Biochemist: What is the target, and where does the binder sit on it?

Structural biologist: It is the D-alanyl carrier protein of Streptococcus pneumoniae. The modelled site is a mostly helical surface that brings together residues from near both ends of the chain.

Biochemist: The target sequence is MDIKSEVIEIIDELFMEDVSDMMDEDLFDAGVLDSMGTVELIVEIENRFDIRVPVTEFGRDDWNTANKIIAGIVELQNA

The starting binder is this nanobody: EVQLVESGGGLVQAGGSLRLSCVASGIDISDDEMAWYRQPPGNERDWVATIVGDYAVYADSVKGRFTVSRDNAKNTLYLQMNSLEPEDTATYYCWDYDNKIWGQGTLVTVSS

Co-folded model of the target and the binder:
Amino acid sequence: MDIKSEVIEIIDELFMEDVSDMMDEDLFDAGVLDSMGTVELIVEIENRFDIRVPVTEFGRDDWNTANKIIAGIVELQNA
Amino acid sequence: EVQLVESGGGLVQAGGSLRLSCVASGIDISDDEMAWYRQPPGNERDWVATIVGDYAVYADSVKGRFTVSRDNAKNTLYLQMNSLEPEDTATYYCWDYDNKIWGQGTLVTVSS
């Protein structure tokens, strides 16, 4: 399963939201994500992709859309 | 037929610039996750950059020197390469994560 499909699945599992047609929309403004949800999302991403997300480098604006999350995972996997 | 075709490679002196193009045919790459990879002579294919939507991430070795962009009207992915170094010498490939297709590659040679 590719990273894009996995990210869509994680968001649906955690937040009961299908983001497949809103990949560039701000997830906080859309009400999909909040501060606690961000913590849950990061933990699931770390486990699913076997990476470490440096929380000091990933503020709200860095991971506020599904496409930015995907790009961040790619960057971390190739670090 | 579905294909990705890279162009823009060539011989350039160190410190120079090149812009690579990757033109897609038979598929629409506008919303696709796309990447540039490179294969130095005698080495494995290395990740260079990935673009998701309009957001791009880069390998540390090219940050600040290379920029990925796309022109959806032309169904084309670009790699702007500035401040080129001999270590950037490689065959450059575009990759479409969504359709799982490689381009044929374009050779970049950076002379000292």

Numbering runs sequentially along each chain, with no antibody scheme. How are the swaps judged?

Structural biologist: Each step is compared with the running best. All structures and binding changes are computed predictions, and none is measured.

Biochemist: The first step is Y55N, in the binder's CDR2. What happens?

Structural biologist: Predicted binding is much weaker. Tyr55 rests against the target's Lys68 and Ala71, and with asparagine the binder has no reliable placement. This design may depend on the ring's broad packing surface.

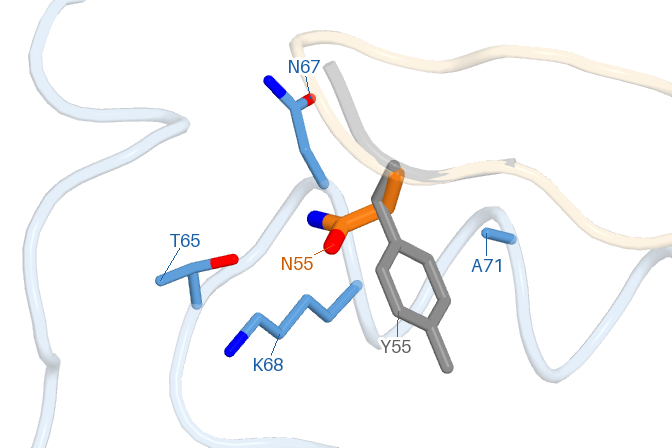
Y55N overlaid on the earlier pose near target Lys68 and Ala71, with the old side chain gray, the new one orange and target residues blue. Here and below, any dashes link polar atoms that lie close in one sampled model; some don't hold up in repeat predictions, and the text doesn't count them.

Biochemist: What about K100Q, in CDR3?

Structural biologist: Predicted affinity is essentially unchanged. Neither lysine nor glutamine keeps a consistent contact with the target, and the starting design remains the running best.

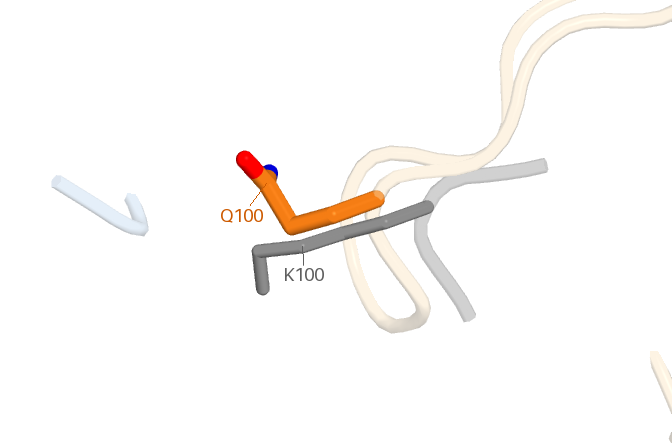
K100Q, with no target residue close enough to draw.

Biochemist: And D28T, in CDR1, together with Y55N?

Structural biologist: The modelled interface deteriorates sharply, leaving the pose uncertain. The binder's Asp28 has no stable target contact to lose, and Y55N alone is similarly costly, so losing the tyrosine may be explanation enough.

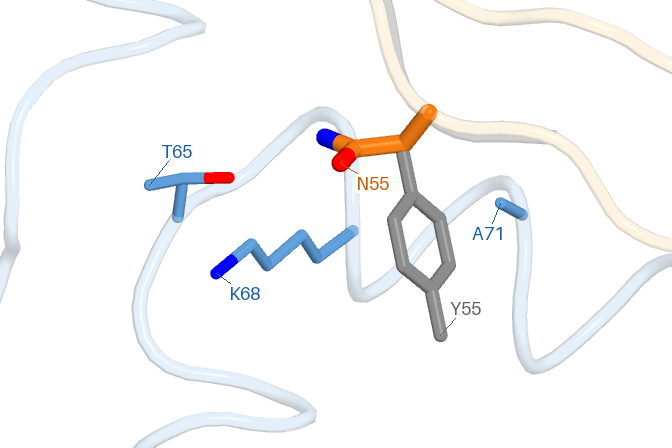
Y55N overlaid on the earlier pose, near target Thr65, Lys68 and Ala71.

Biochemist: How do T50N and Y55L fare together in CDR2?

Structural biologist: Predicted affinity is lower. The binder's Thr50 lies against target Val74, and its Tyr55 against target Lys68 and Ala71, but the variant cannot be placed with confidence. An amide may suit valine poorly, or leucine may not replace the ring; the pair doesn't separate these.

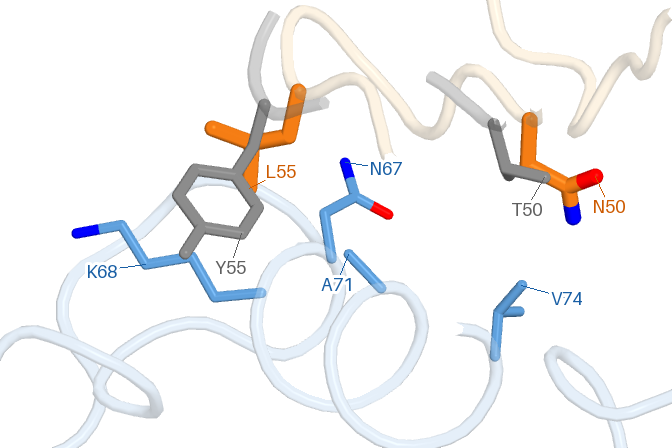
Y55L and T50N with target Asn67, Lys68, Ala71 and Val74.

Biochemist: What does V57N do, also in CDR2?

Structural biologist: It is computed to be strongly unfavorable. Val57 sits against the target's Ala71 and Glu75, while asparagine yields no dependable pose. Burying a polar amide there probably costs hydrogen bonds to water without replacing them.

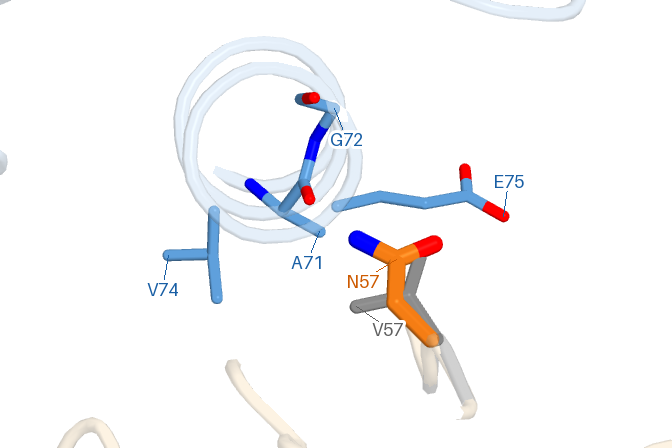
V57N overlaid on the earlier pose, near target Ala71, Val74 and Glu75.

Biochemist: And E33N, in CDR1, with K100Q?

Structural biologist: The modelled interface improves, and both swaps enter the running best. Glu33 packs against the target's Ile70, whereas Asn33 only grazes that residue and Lys4. Binder Gln100 makes no steady contact, and K100Q alone is neutral, which points to E33N. Removing a charge beside nonpolar Ile70 may help, even though binder Asp98 now approaches the similarly charged target Asp2.

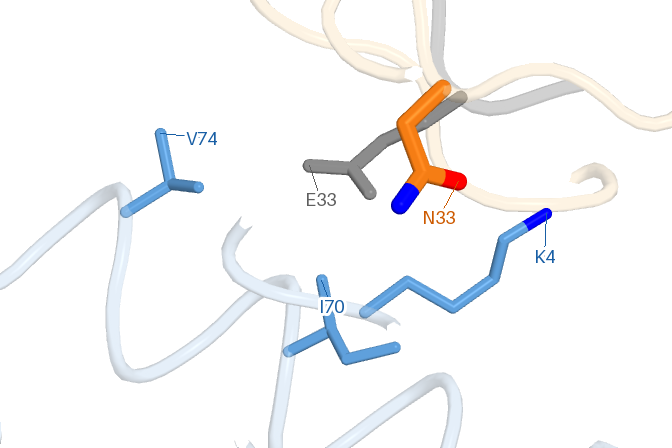
E33N with target Lys4, Ile70 and Val74.

Biochemist: What follows from G53Y with V57F, both in CDR2?

Structural biologist: Predicted binding is far weaker. Gly53 just brushes target Asn67, and Val57 fits against target Ala71 and Glu75. With two aromatic rings no convincing pose emerges; either could crowd the helix.

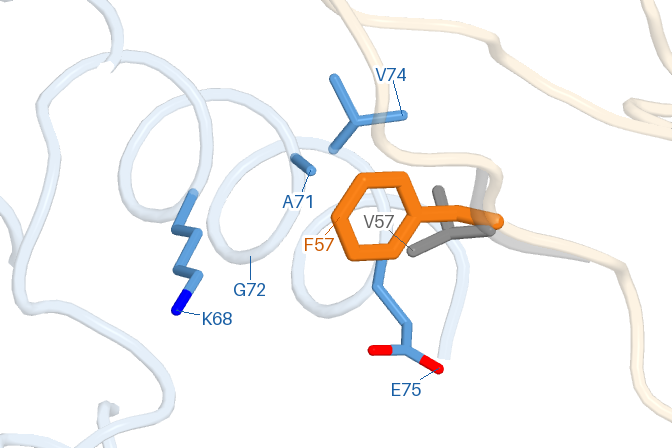
V57F overlaid on the earlier pose, near target Ala71, Val74 and Glu75.

Biochemist: What about Y55N on the current running best?

Structural biologist: Predicted affinity is much higher, and the swap is kept. In this background Tyr55 packs only against target Ala71, while Asn55 lies against target Lys68. Binder Asp98 also loses its close approach to target Asp2, possibly easing repulsion. The contacts don't fully explain the reversal, but the same swap has opposite computed effects before and after E33N and K100Q.

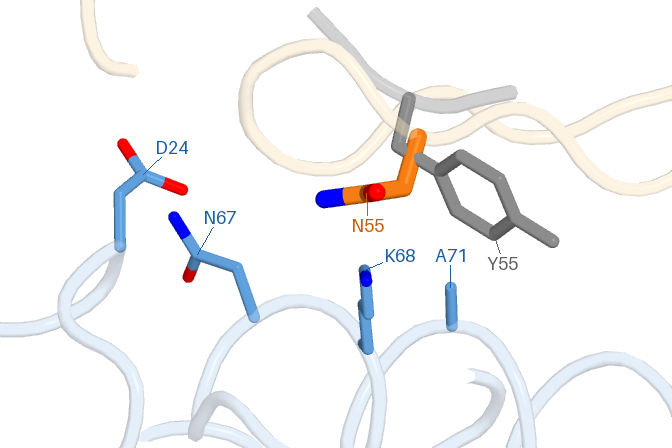
Y55N with target Asp24, Asn67, Lys68 and Ala71.

Biochemist: And G53E?

Structural biologist: The modelled interface deteriorates greatly. Glycine makes only glancing contact with target Asn67, and glutamate leaves the binder without a settled position. There may be little room, or the loop may need glycine's backbone freedom.

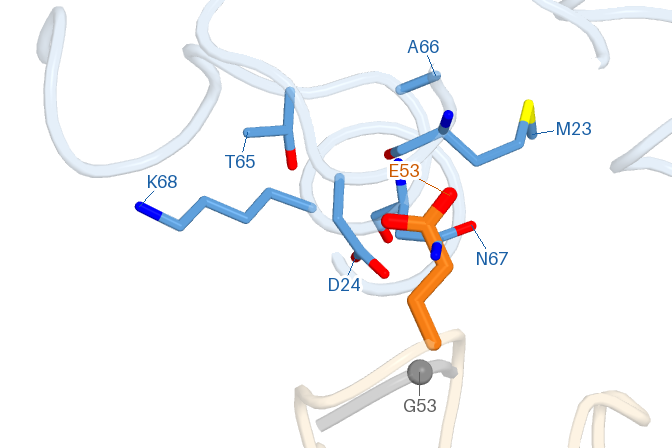
G53E overlaid on the earlier pose, near target Asp24 and Asn67.

Biochemist: How does Y97D fare, in CDR3?

Structural biologist: Predicted binding is stronger, making this the running best. Tyr97 skims the target's Asp2 and Val74, whereas Asp97 hydrogen-bonds to the backbone of target Ile3. Binder Asp31 gains a backbone hydrogen bond to target Lys4, and binder Val57 adds packing against target Val74. These gains apparently outweigh having the binder's Asp97 and Asp98 both near the negative target Asp2.

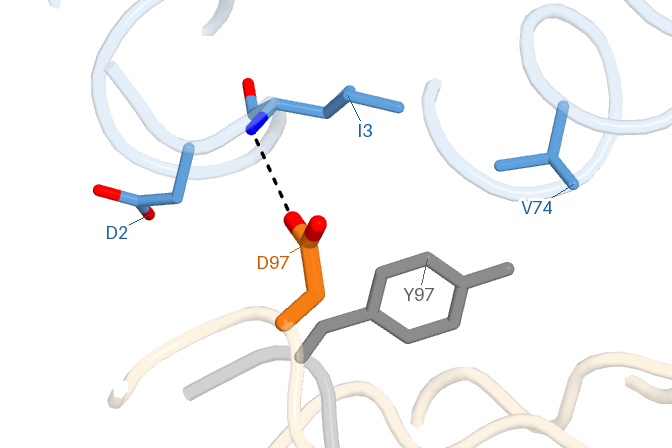
Y97D with target Asp2, Ile3 and Val74.

Biochemist: What about N33D with D97Y?

Structural biologist: The pair is computed to be highly unfavorable, and the pose becomes unreliable. It removes the aspartate that bonds to target Ile3 and puts a charge where Asn33 lightly meets target Lys4 and Ile70. Both could contribute.

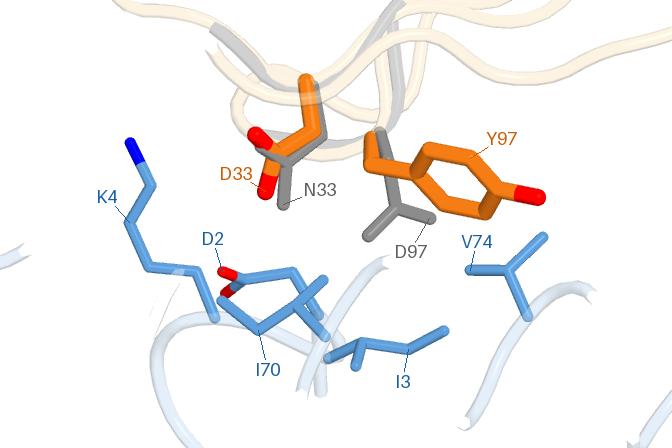
D97Y and N33D overlaid on the earlier pose, near target Asp2, Ile3, Lys4 and Ile70.

Biochemist: What does G53I do?

Structural biologist: Predicted affinity is lower. Isoleucine keeps the faint contact with target Asn67 and adds another with Asp24, but binder Asn55 no longer rests on target Lys68. The added bulk may shift the loop.

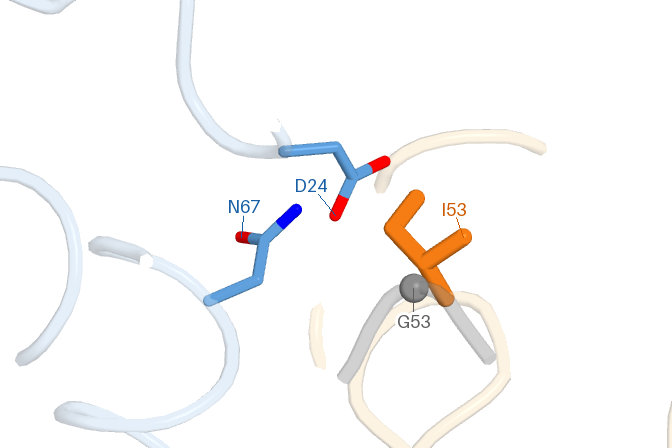
G53I with target Asp24 and Asn67.

Biochemist: And V57T?

Structural biologist: Predicted binding weakens greatly. Val57 now nestles against the target's Ala71, Val74 and Glu75, and threonine gives no trustworthy pose. It has nearly valine's shape, with a hydroxyl replacing a methyl, which suggests that nonpolar character matters here.

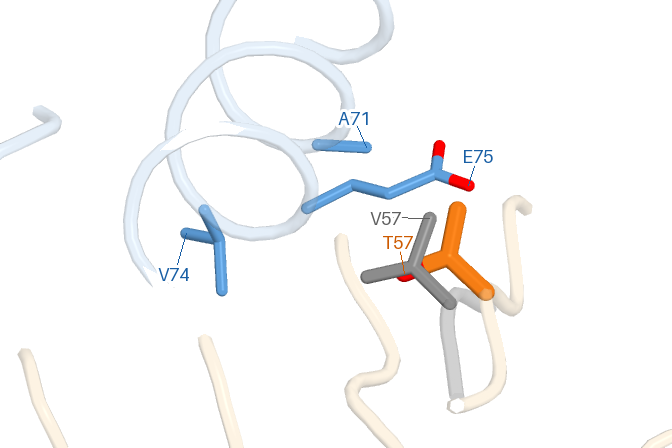
V57T with target Ala71, Val74 and Glu75.

Biochemist: How about V52E, in CDR2?

Structural biologist: The modelled interface deteriorates severely. Val52 fits against target Asn67, Ile70 and Ala71, while the glutamate variant has no clear placement. A longer, charged side chain probably suits this largely nonpolar patch poorly.

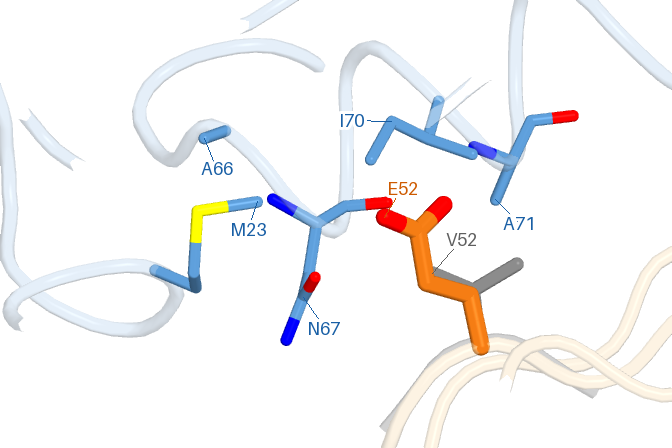
V52E overlaid on the earlier pose, near target Asn67, Ile70 and Ala71.

Biochemist: What happens with V57Y?

Structural biologist: Predicted affinity is far lower. Valine's packing against target Ala71, Val74 and Glu75 gives way to an uncertain pose, plausibly because the ring is too large for the space.

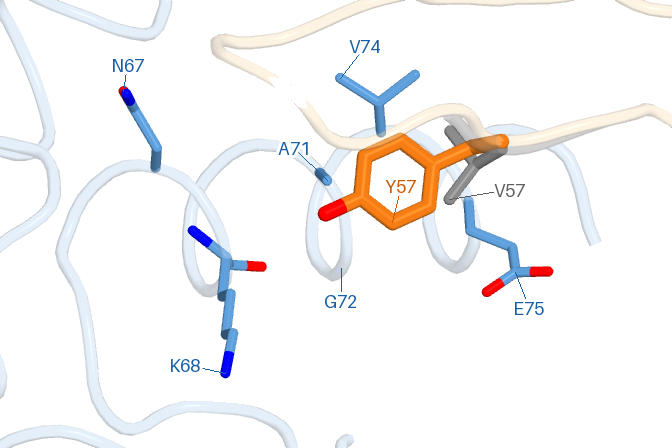
V57Y overlaid on the earlier pose, near target Ala71, Val74 and Glu75.

Biochemist: And N33R?

Structural biologist: That is computed to be very unfavorable. Asn33 sits lightly beside target Lys4 and Ile70, and arginine leaves the docking unresolved. Its length, or its positive charge near the lysine, may be responsible.

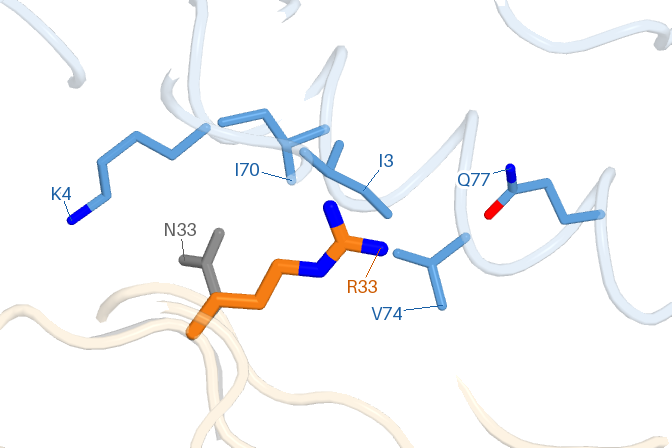
N33R overlaid on the earlier pose, near target Lys4, Ile70 and Val74.

Biochemist: What about V57N on the current running best?

Structural biologist: Predicted binding is again much weaker. Valine's contacts with target Ala71, Val74 and Glu75 are replaced by no reliable arrangement. This swap is costly in both backgrounds, consistent with a need for nonpolar packing.

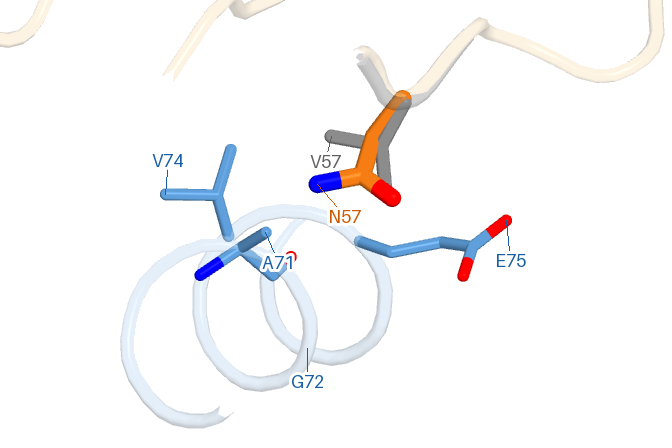
V57N overlaid on the earlier pose, near target Ala71, Gly72, Val74 and Glu75.

Biochemist: How does V52L fare?

Structural biologist: The modelled interface deteriorates sharply. Leucine retains valine's contacts with target Asn67, Ile70 and Ala71, but binder Val57 loses all its packing, and binder Asp54 comes near the similarly charged target Asp24. One extra carbon seems enough to lever the neighboring surface away.

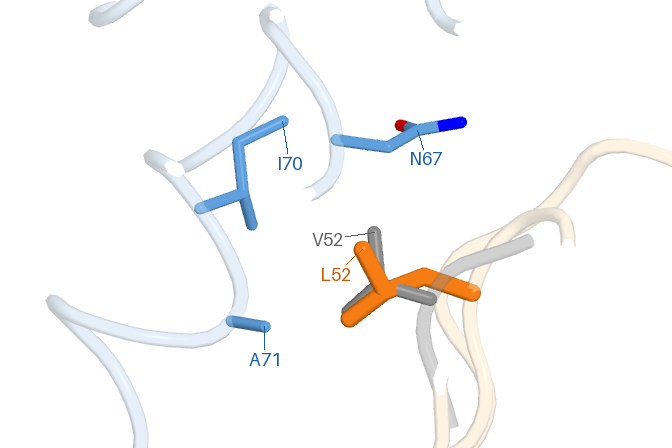
V52L with target Asn67, Ile70 and Ala71.

Biochemist: Which design is best overall?

Structural biologist: The one carrying E33N, Y55N, Y97D and K100Q. Its predicted binding is much stronger than the starting design's, and its interface is modelled with confidence. Its sequence is EVQLVESGGGLVQAGGSLRLSCVASGIDISDDNMAWYRQPPGNERDWVATIVGDNAVYADSVKGRFTVSRDNAKNTLYLQMNSLEPEDTATYYCWDDDNQIWGQGTLVTVSS

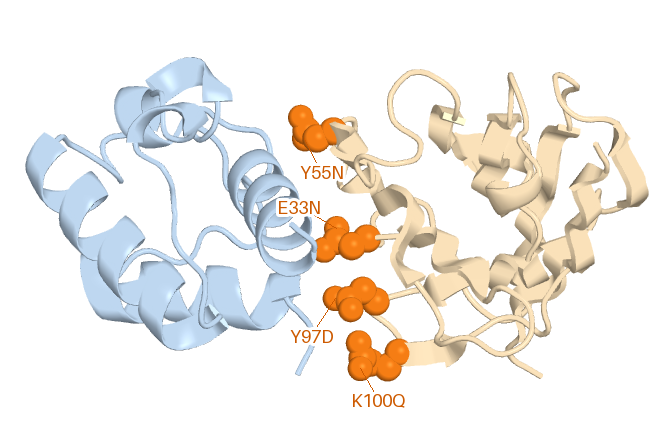
The final complex, with the target pale blue, the binder pale orange and side chains that differ from the start as orange spheres.

Biochemist: So what does this target want from a binder?

Structural biologist: The predictions favor compact, nonpolar packing along its helix. Binder Val52 meets target Asn67, Ile70 and Ala71, and binder Val57 meets target Ala71, Val74 and Glu75. The binder's Thr50 and framework Trp47 cover target Val74, with the tryptophan also reaching target Asn78.

Polar contacts surround that core. The binder's Lys63 and Asp98 form salt bridges with target Glu75 and Lys4, respectively, and its Asp31 and Asp97 add hydrogen bonds to target Lys4 and Ile3.

On the binder, the predictions also favor glycine at 53, neutral asparagine at 33 and, once E33N and K100Q are present, asparagine at 55 against target Lys68. They disfavor long, charged side chains at 33, longer replacements for valine at 52, and polar or aromatic ones at 57.